# Redesigning a minibinder for an Rrf2 family regulator

The target was an Rrf2 family transcriptional regulator from Amycolatopsis sp. SID8362.

Target sequence: MGKGVEAALHCCVIMHWLAGRPVTSAQLASFFGLPPAYLQKTLRALVSDGLAEATRGQSGGFVLRRPGERISLMDVVAAVEGREPAFQCEEIRLSGRSGELGHRPGQCAVSRAMGRAELSYRTALAGQSIADVAGEAGSRARDRTIAAFS

Starting binder: MDDLTRSYRNLVDDIIEFAYRNGISLEDPSFRNSVRTAIRIGERYGIETPEEVRERIRERARRLAQ

Predicted structure:
Amino acid sequence: MGKGVEAALHCCVIMHWLAGRPVTSAQLASFFGLPPAYLQKTLRALVSDGLAEATRGQSGGFVLRRPGERISLMDVVAAVEGREPAFQCEEIRLSGRSGELGHRPGQCAVSRAMGRAELSYRTALAGQSIADVAGEAGSRARDRTIAAFS
Amino acid sequence: MDDLTRSYRNLVDDIIEFAYRNGISLEDPSFRNSVRTAIRIGERYGIETPEEVRERIRERARRLAQ
């Protein structure tokens, strides 16, 4: 899981709390103490995947395209890192003597073990929404954050 | 089809395809847990019933076996 995922998740929580008020990459960058170009890249990934949209004009910025109750953590990870598995078998067992034994589709035991771990991780992230995470942060964190963007 | 429905269906399809690519059987507890989560999400969003999700999983699994 890359550095961009952390930033994307925090941006989604903030946009969820702002409830449709647009926020700029500069405002988010100032809030987190990060370079604006870094957050611009992250926000573009959310837009490209359809989780956020950019609004134009002097009052423009970014908003979520749907409520945080309908954006899972896995949706955000997929937007930033793509949908491909983190572990892929390199077919080491298909070379040399191992390959001669005809072992093939259905993956080796190592691949299955890593696959179960990744499937469990994806499932846990899919089962939580941005709204769930925002709710765990609590109303004090929400109120202070909203005030910081006013 | 709207973005929410497409996102949800991609989630379900990815679970199935990922399990198939890694040799995880449909009876594996990890896969069953993923299906249960997908059903809960589909009901929450009002997109699919549990039976519709199960049927889509069966159909996708058949296509991947070809």
């Amino acid at each position: 899981m890359g550095k961009g995922v952390e930033a994307a998740l925090h941006c989604c929580v903030i946009m969820h709390w702002l409830a449709g008020r647009p926020v700029t990459s500069a405002q988010l960058a100032s809030f987190f103490g990060l370079p604006p170009a870094y957050l611009q890249k992250t926000l573009r990934a959310l837009v490209s995947d359809g989780l956020a949209e950019a609004t134009r004009g002097q009052s423009g910025g970014f908003v979520l395209r749907r409520p945080g109750e309908r954006i899972s953590l896995m949706d955000v990870v997929a937007a930033v890192e793509g949908r491909e598995p983190a572990f892929q078998c390199e077919e080491i067992r298909l070379s040399g003597r191992s390959g001669e034994l005809g072992h093939r589709p259905g993956q080796c035991a190592v691949s299955r073990a890593m696959g179960r771990a990744e499937l469990s991780y994806r499932t846990a992230l899919a089962g939580q929404s941005i709204a769930d995470v925002a709710g765990e942060a609590g109303s004090r964190a929400r109120d202070r954050t909203i005030a910081a963007f006013s | 089809m709207d973005d929410l429905t497409r996102s949800y269906r991609n989630l379900v399809d990815d679970i199935i395809e990922f399990a198939y690519r890694n040799g995880i059987s449909l009876e594996d507890p990890s896969f069953r847990n993923s299906v249960r989560t997908a059903i809960r999400i589909g009901e929450r969003y009002g997109i699919e019933t549990p039976e519709e999700v199960r049927e889509r999983i069966r159909e996708r699994a058949r296509r991947l076996a070809q």

All structures here were generated by computer, and the effects on binding were predicted from them, not measured.

## L4F+N22D+D28A

We began with L4F+N22D+D28A, and predicted affinity fell sharply. In the starting binder, L4 lay against target R66 and R70, N22 hydrogen-bonded to target S111, and D28 formed a salt bridge with target R116. Alanine cannot make that bridge, but the mutant had no reliable placement, and we could not separate the three mutations.

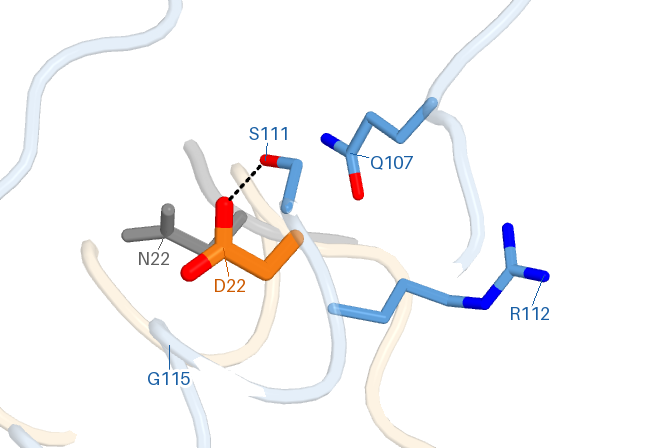
N22D near target Q107, S111, R112 and G115, with the old side chain gray, the new one orange and target residues blue. The close-ups each come from a single predicted structure, whose polar contacts are dashed; the discussion ignores those that don't recur across predictions.

## F31Y+S34R

F31Y+S34R brought a large fall in predicted affinity. Binder F31 had grazed target L119, while S34 touched L119 and hydrogen-bonded to target T123. A long, charged arginine may have fitted poorly there, though the mutant's binding position was too uncertain to tell.

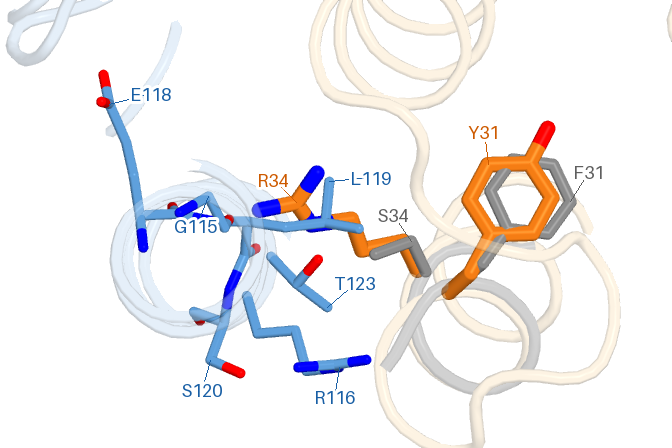
S34R and F31Y laid onto the earlier design's pose, near target R116, L119, S120 and T123.

## T37I

With T37I alone, predicted affinity fell steeply. The threonine, on the binder's second helix, had rested against target T123. Isoleucine is larger and has no hydroxyl, and either difference could have mattered, since no convincing complex emerged.

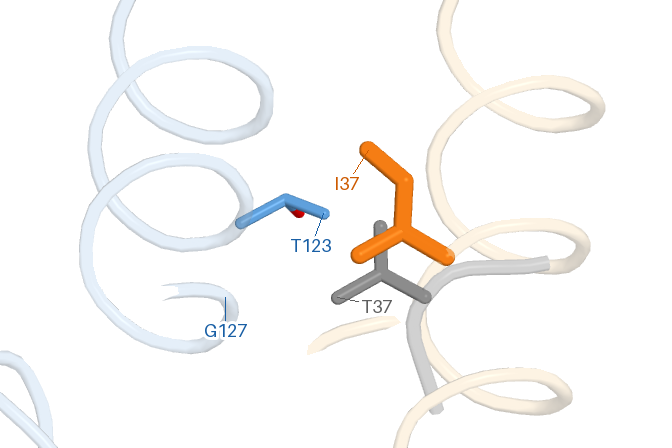
T37I beside target T123 and G127.

## I24V

Predicted affinity rose greatly with I24V. In the loop between the binder's helices, isoleucine had touched target G115 and R116. Valine, one carbon smaller, kept both and added R112 and L119, suggesting that the loop could settle closer. Binder D14 also gained a salt bridge to target R122, while F18 traded target G115, E118 and L119 for R122. This mutant became the incumbent, the design to beat.

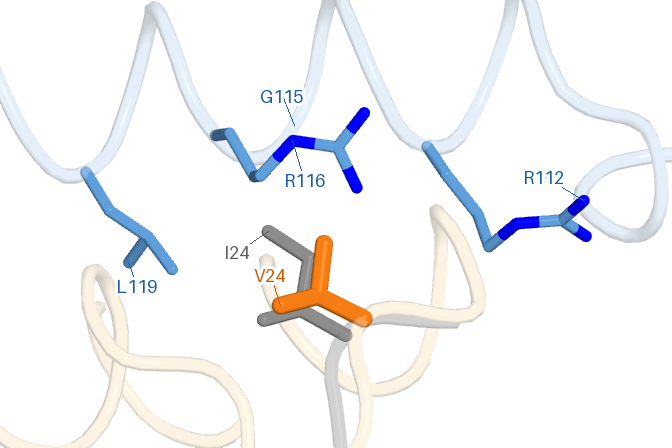
I24V among target R112, G115, R116 and L119.

## L4I+R40V

Next came L4I+R40V, for which predicted affinity fell a long way. Binder L4 had leaned on target R66 and R70, whereas R40 only brushed target G127. Both replacements branch next to the backbone, which helices tend to disfavor, but without a dependable model the cause stayed open.

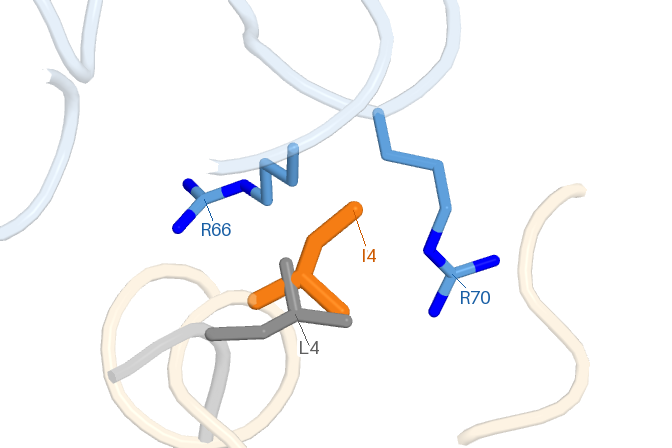
L4I beside target R66 and R70.

## D14W+R21Y+V24W

Predicted affinity fell heavily for D14W+R21Y+V24W, which could not be placed with confidence. These aromatics removed the carboxylate of binder D14, which had bridged target R83 and R122, replaced the lightly engaged R21, and put a large ring where a small valine had suited. Lost charge and crowding were both plausible causes.

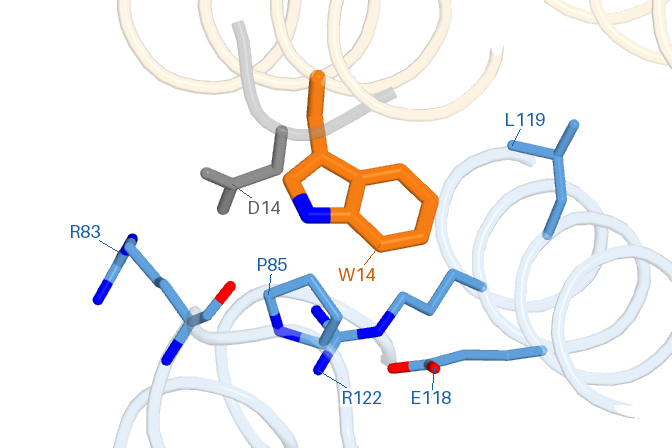
D14W near target R83, P85, E118, L119 and R122.

## F18I+N22H

F18I+N22H made predicted affinity rise. On the binder's first helix, F18 had touched target P85 and R122, and isoleucine lay along E118, L119 and R122 instead. H22 gave up the asparagine's side-chain hydrogen bond to target S111, but bonded to the backbone of F87 and added contact with M114. Binder V24 lost target L119. Either mutation could have driven the gain, and both passed into the new incumbent.

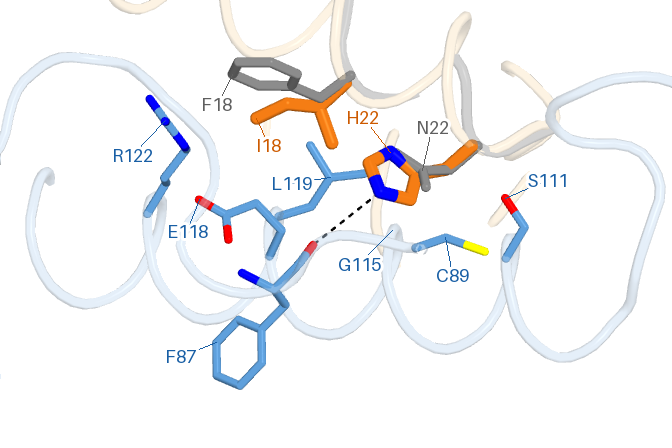
N22H and F18I among target F87, S111, G115, E118, L119 and R122.

## I18W+R21Q+S30G

For I18W+R21Q+S30G, predicted affinity fell drastically, and no trustworthy arrangement was found. Tryptophan may have crowded the space that binder I18 filled against target E118, L119 and R122. Glycine removed the side chain at binder position 30, next to target R116, and may have loosened the second helix. Binder R21 had made only glancing contacts.

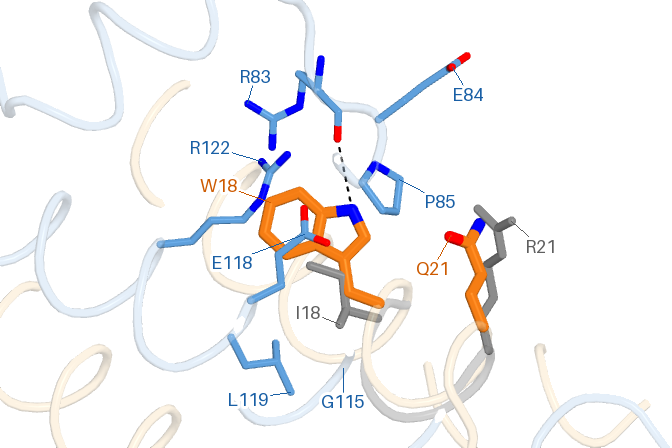
I18W and R21Q near target R83, E84, P85, E118, L119 and R122.

## L4P

A steep fall in predicted affinity followed L4P. Proline kept the leucine's contact with target R70 but lost R66, and neighboring binder D3 lost its salt bridge to target R65. New polar contacts elsewhere, including one from binder R6 to target D49, did not compensate. Proline's rigid ring probably distorted the start of the first helix.

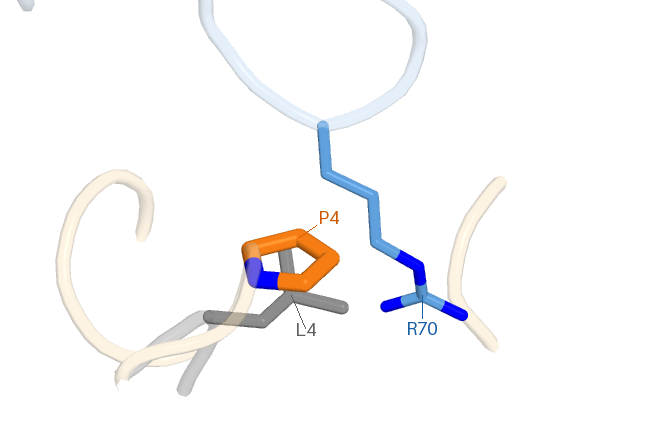
L4P beside target R70, with the old binder laid onto the new pose.

## T37S

T37S left predicted affinity about level, so the incumbent stayed. Serine made only faint contact with target T123, so the threonine's methyl group apparently contributed little. Set beside T37I, this suggested that the position needed a small side chain, a hydroxyl, or both.

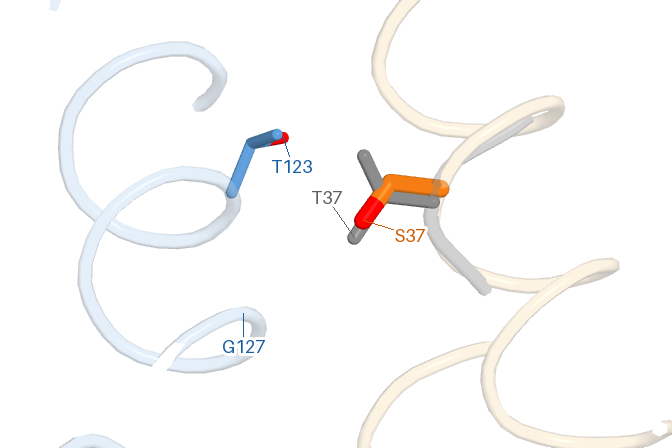
T37S beside target T123 and G127.

## N10Y

Predicted affinity fell with N10Y. Tyrosine lay against target R83, as asparagine had, but binder D14, one helical turn away, lost its close packing with that arginine. The ring may have disturbed the pairing next door.

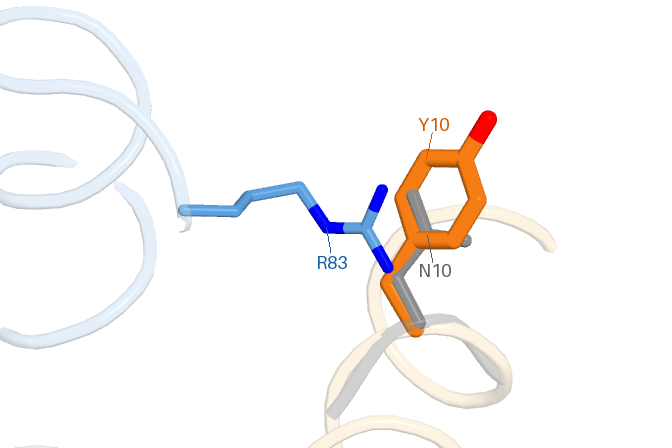
N10Y beside target R83.

## D14E+S30G

With D14E+S30G, predicted affinity fell markedly. Glutamate kept the salt bridge to target R122 but lost the one to R83, and binder N10 also let go of R83. G30 no longer touched target R116, and binder S34 lost its hydrogen bond to target T123. Both helices gave up contacts, so neither mutation could take the blame alone.

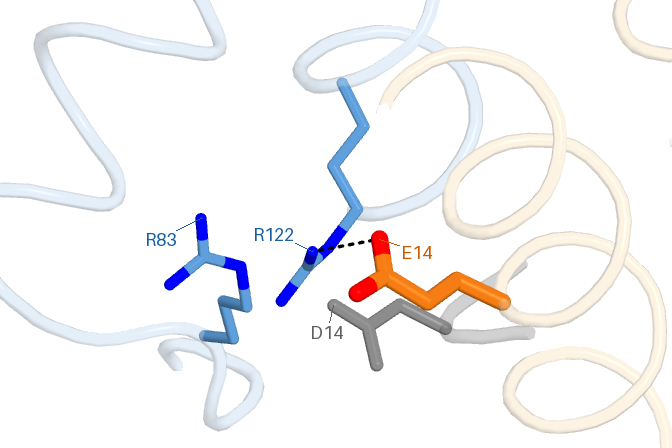
D14E with target R83 and R122.

## L4A+V35A+R44K

Predicted affinity hardly moved for L4A+V35A+R44K, and we kept the incumbent. Alanine at binder position 4 retained target R66 but lost R70, while positions 35 and 44 had no lasting target contact before or after. A large side chain at position 4 thus seemed dispensable.

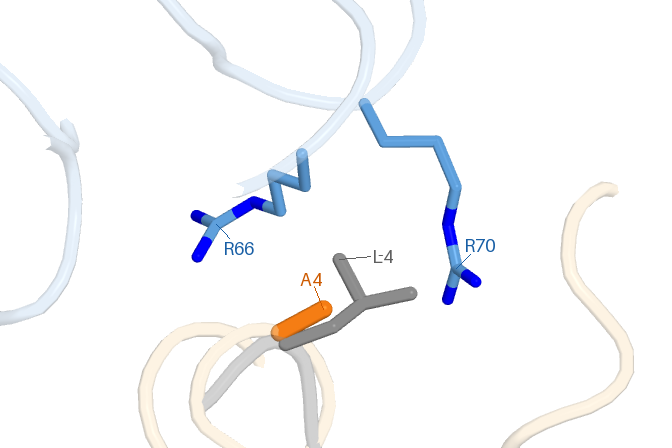
L4A beside target R66 and R70.

## D3N+S30Q+Y45F

With D3N+S30Q+Y45F, predicted affinity rose. Binder N3 exchanged the aspartate's salt bridge with target R65 for hydrogen bonds to R66 and the backbone of D49, and binder R6 also bonded to that backbone. A neutral amide can both donate and accept hydrogen bonds, which may have suited this patch of mixed charge.

The longer Q30 reached beyond target R116 to L119 and S120, while F45 rested on target R70 as tyrosine had. All three mutations entered the incumbent, their separate contributions unknown.

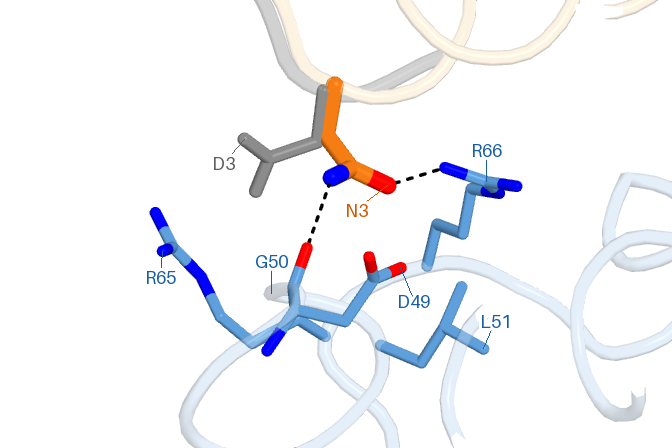
D3N among target D49, G50, L51, R65 and R66.

## N3D+L4A+D14E

N3D+L4A+D14E produced a large fall in predicted affinity. Binder D3 regained target R65 but lost the hydrogen bonds to D49 and R66. E14 bridged only target R122, and binder N10 lost R83 too. A4 kept both of the leucine's contacts, so the other two mutations were the likelier causes.

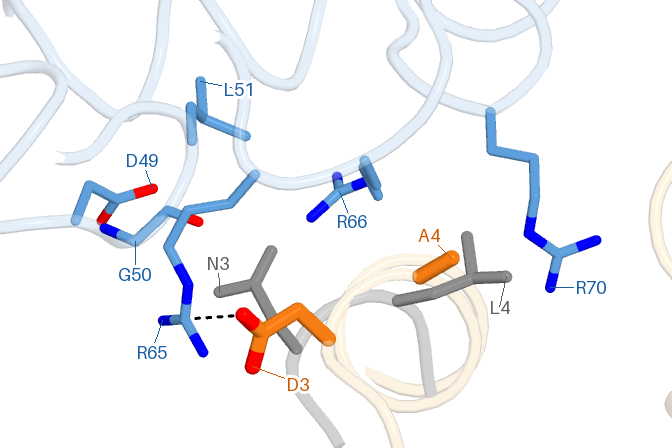
N3D and L4A near target D49, R65, R66 and R70.

## D14E+I18V+V24I

Predicted affinity fell far with D14E+I18V+V24I. This time binder E14 kept both salt bridges, although N10 lost its hydrogen bond to target R83. V18 traded target R122 for G115, and I24 traded R112 for L119. Binder H22 also lost its backbone bond to target R112. Restoring isoleucine at 24 reversed an earlier gain, making it one suspect among three.

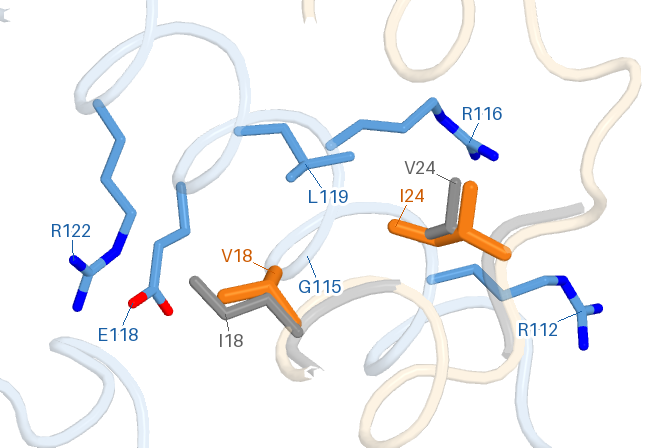
I18V and V24I among target R112, G115, R116, E118, L119 and R122.

## N3E+D14E+F45Y

For N3E+D14E+F45Y, predicted affinity fell sharply. Binder E3 paired with target R65 in place of the asparagine's hydrogen bonds, E14 lost target R83, and Y45 stayed on target R70. Every mutant carrying D14E had fared badly, and each had weakened binder N10's hold on R83. That cast suspicion on the longer acid, though it was never tested alone.

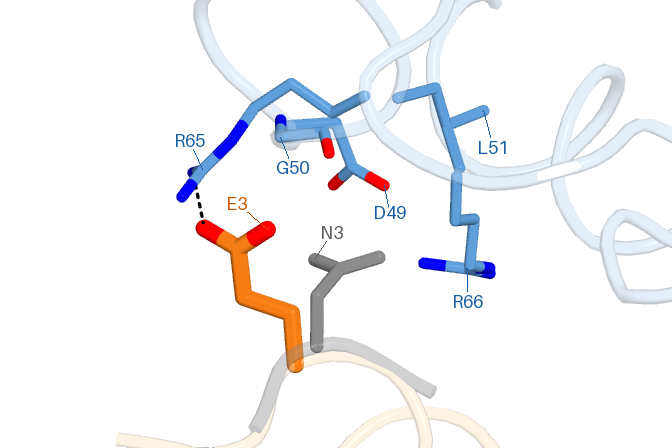
N3E near target D49, G50, R65 and R66.

## N3E+D28E+Q30S

Predicted affinity fell with N3E+D28E+Q30S. Binder E3 bridged to target R65 but lacked the bonds to D49 and R66. E28 kept its salt bridge to target R116 while losing close packing, and S30 fell short of target L119 and S120. Each mutation surrendered something, so the cost may have been shared.

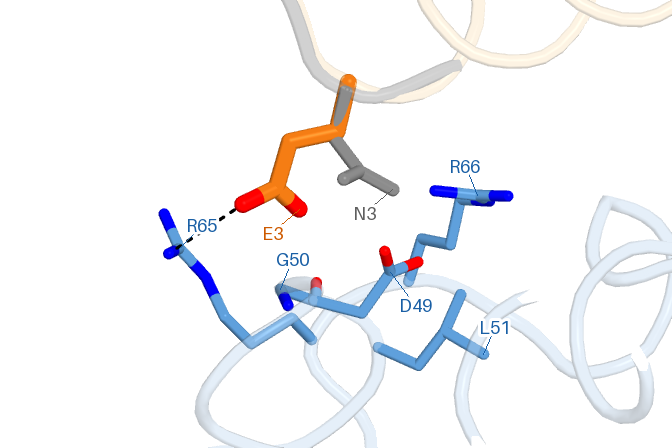
N3E beside target D49, G50, L51, R65 and R66.

## R21N

R21N left predicted affinity essentially unchanged. The binder's arginine had skimmed target E84, P85 and nearby residues, and asparagine merely brushed G106 and S111. A positive charge seemed unnecessary here, and the incumbent stood.

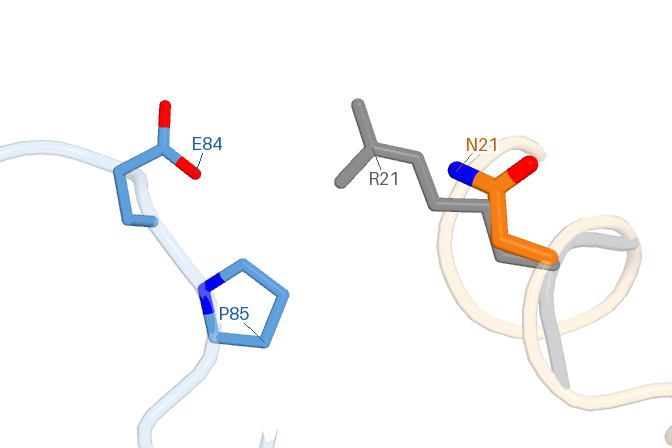
R21N near target E84 and P85.

## What this target wants from a binder

The best design overall carried D3N+F18I+N22H+I24V+S30Q+Y45F. Its modelled interface was confident, and its predicted affinity was far above that of the start.

Final binder: MDNLTRSYRNLVDDIIEIAYRHGVSLEDPQFRNSVRTAIRIGERFGIETPEEVRERIRERARRLAQ

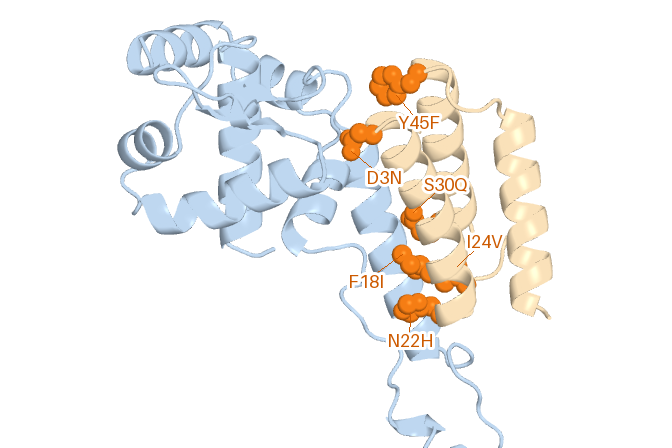
The whole final complex, with the target pale blue, the binder pale orange and side chains that differ from the start as orange spheres.

Much of the interface lay along the target helix from S111 to A126. Against it, the predictions favored modest hydrophobic side chains: valine at binder position 24, the only gain traced to a single mutation, and isoleucine at 18, paired with histidine at 22 reaching toward target F87. On the second helix, they favored glutamine at 30, serine at 34, and threonine or serine at 37 facing target T123.

The target's arginines organized the rest. The favored binder set N10 against R83, D14 between R83 and R122, D28 against R116 and F45 against R70. Yet an acid was not always preferred near arginine: at binder position 3, designs with neutral asparagine bonding to target D49 and R66 came out ahead. Binder positions 4 and 21 tolerated alanine and asparagine, respectively.

The predictions argued most directly against binder P4, Y10 and I37, and against returning to I24. Glutamate at 14, glycine at 30 and tryptophan at 14, 18 or 24 also looked best avoided, although that evidence came only from combined mutations.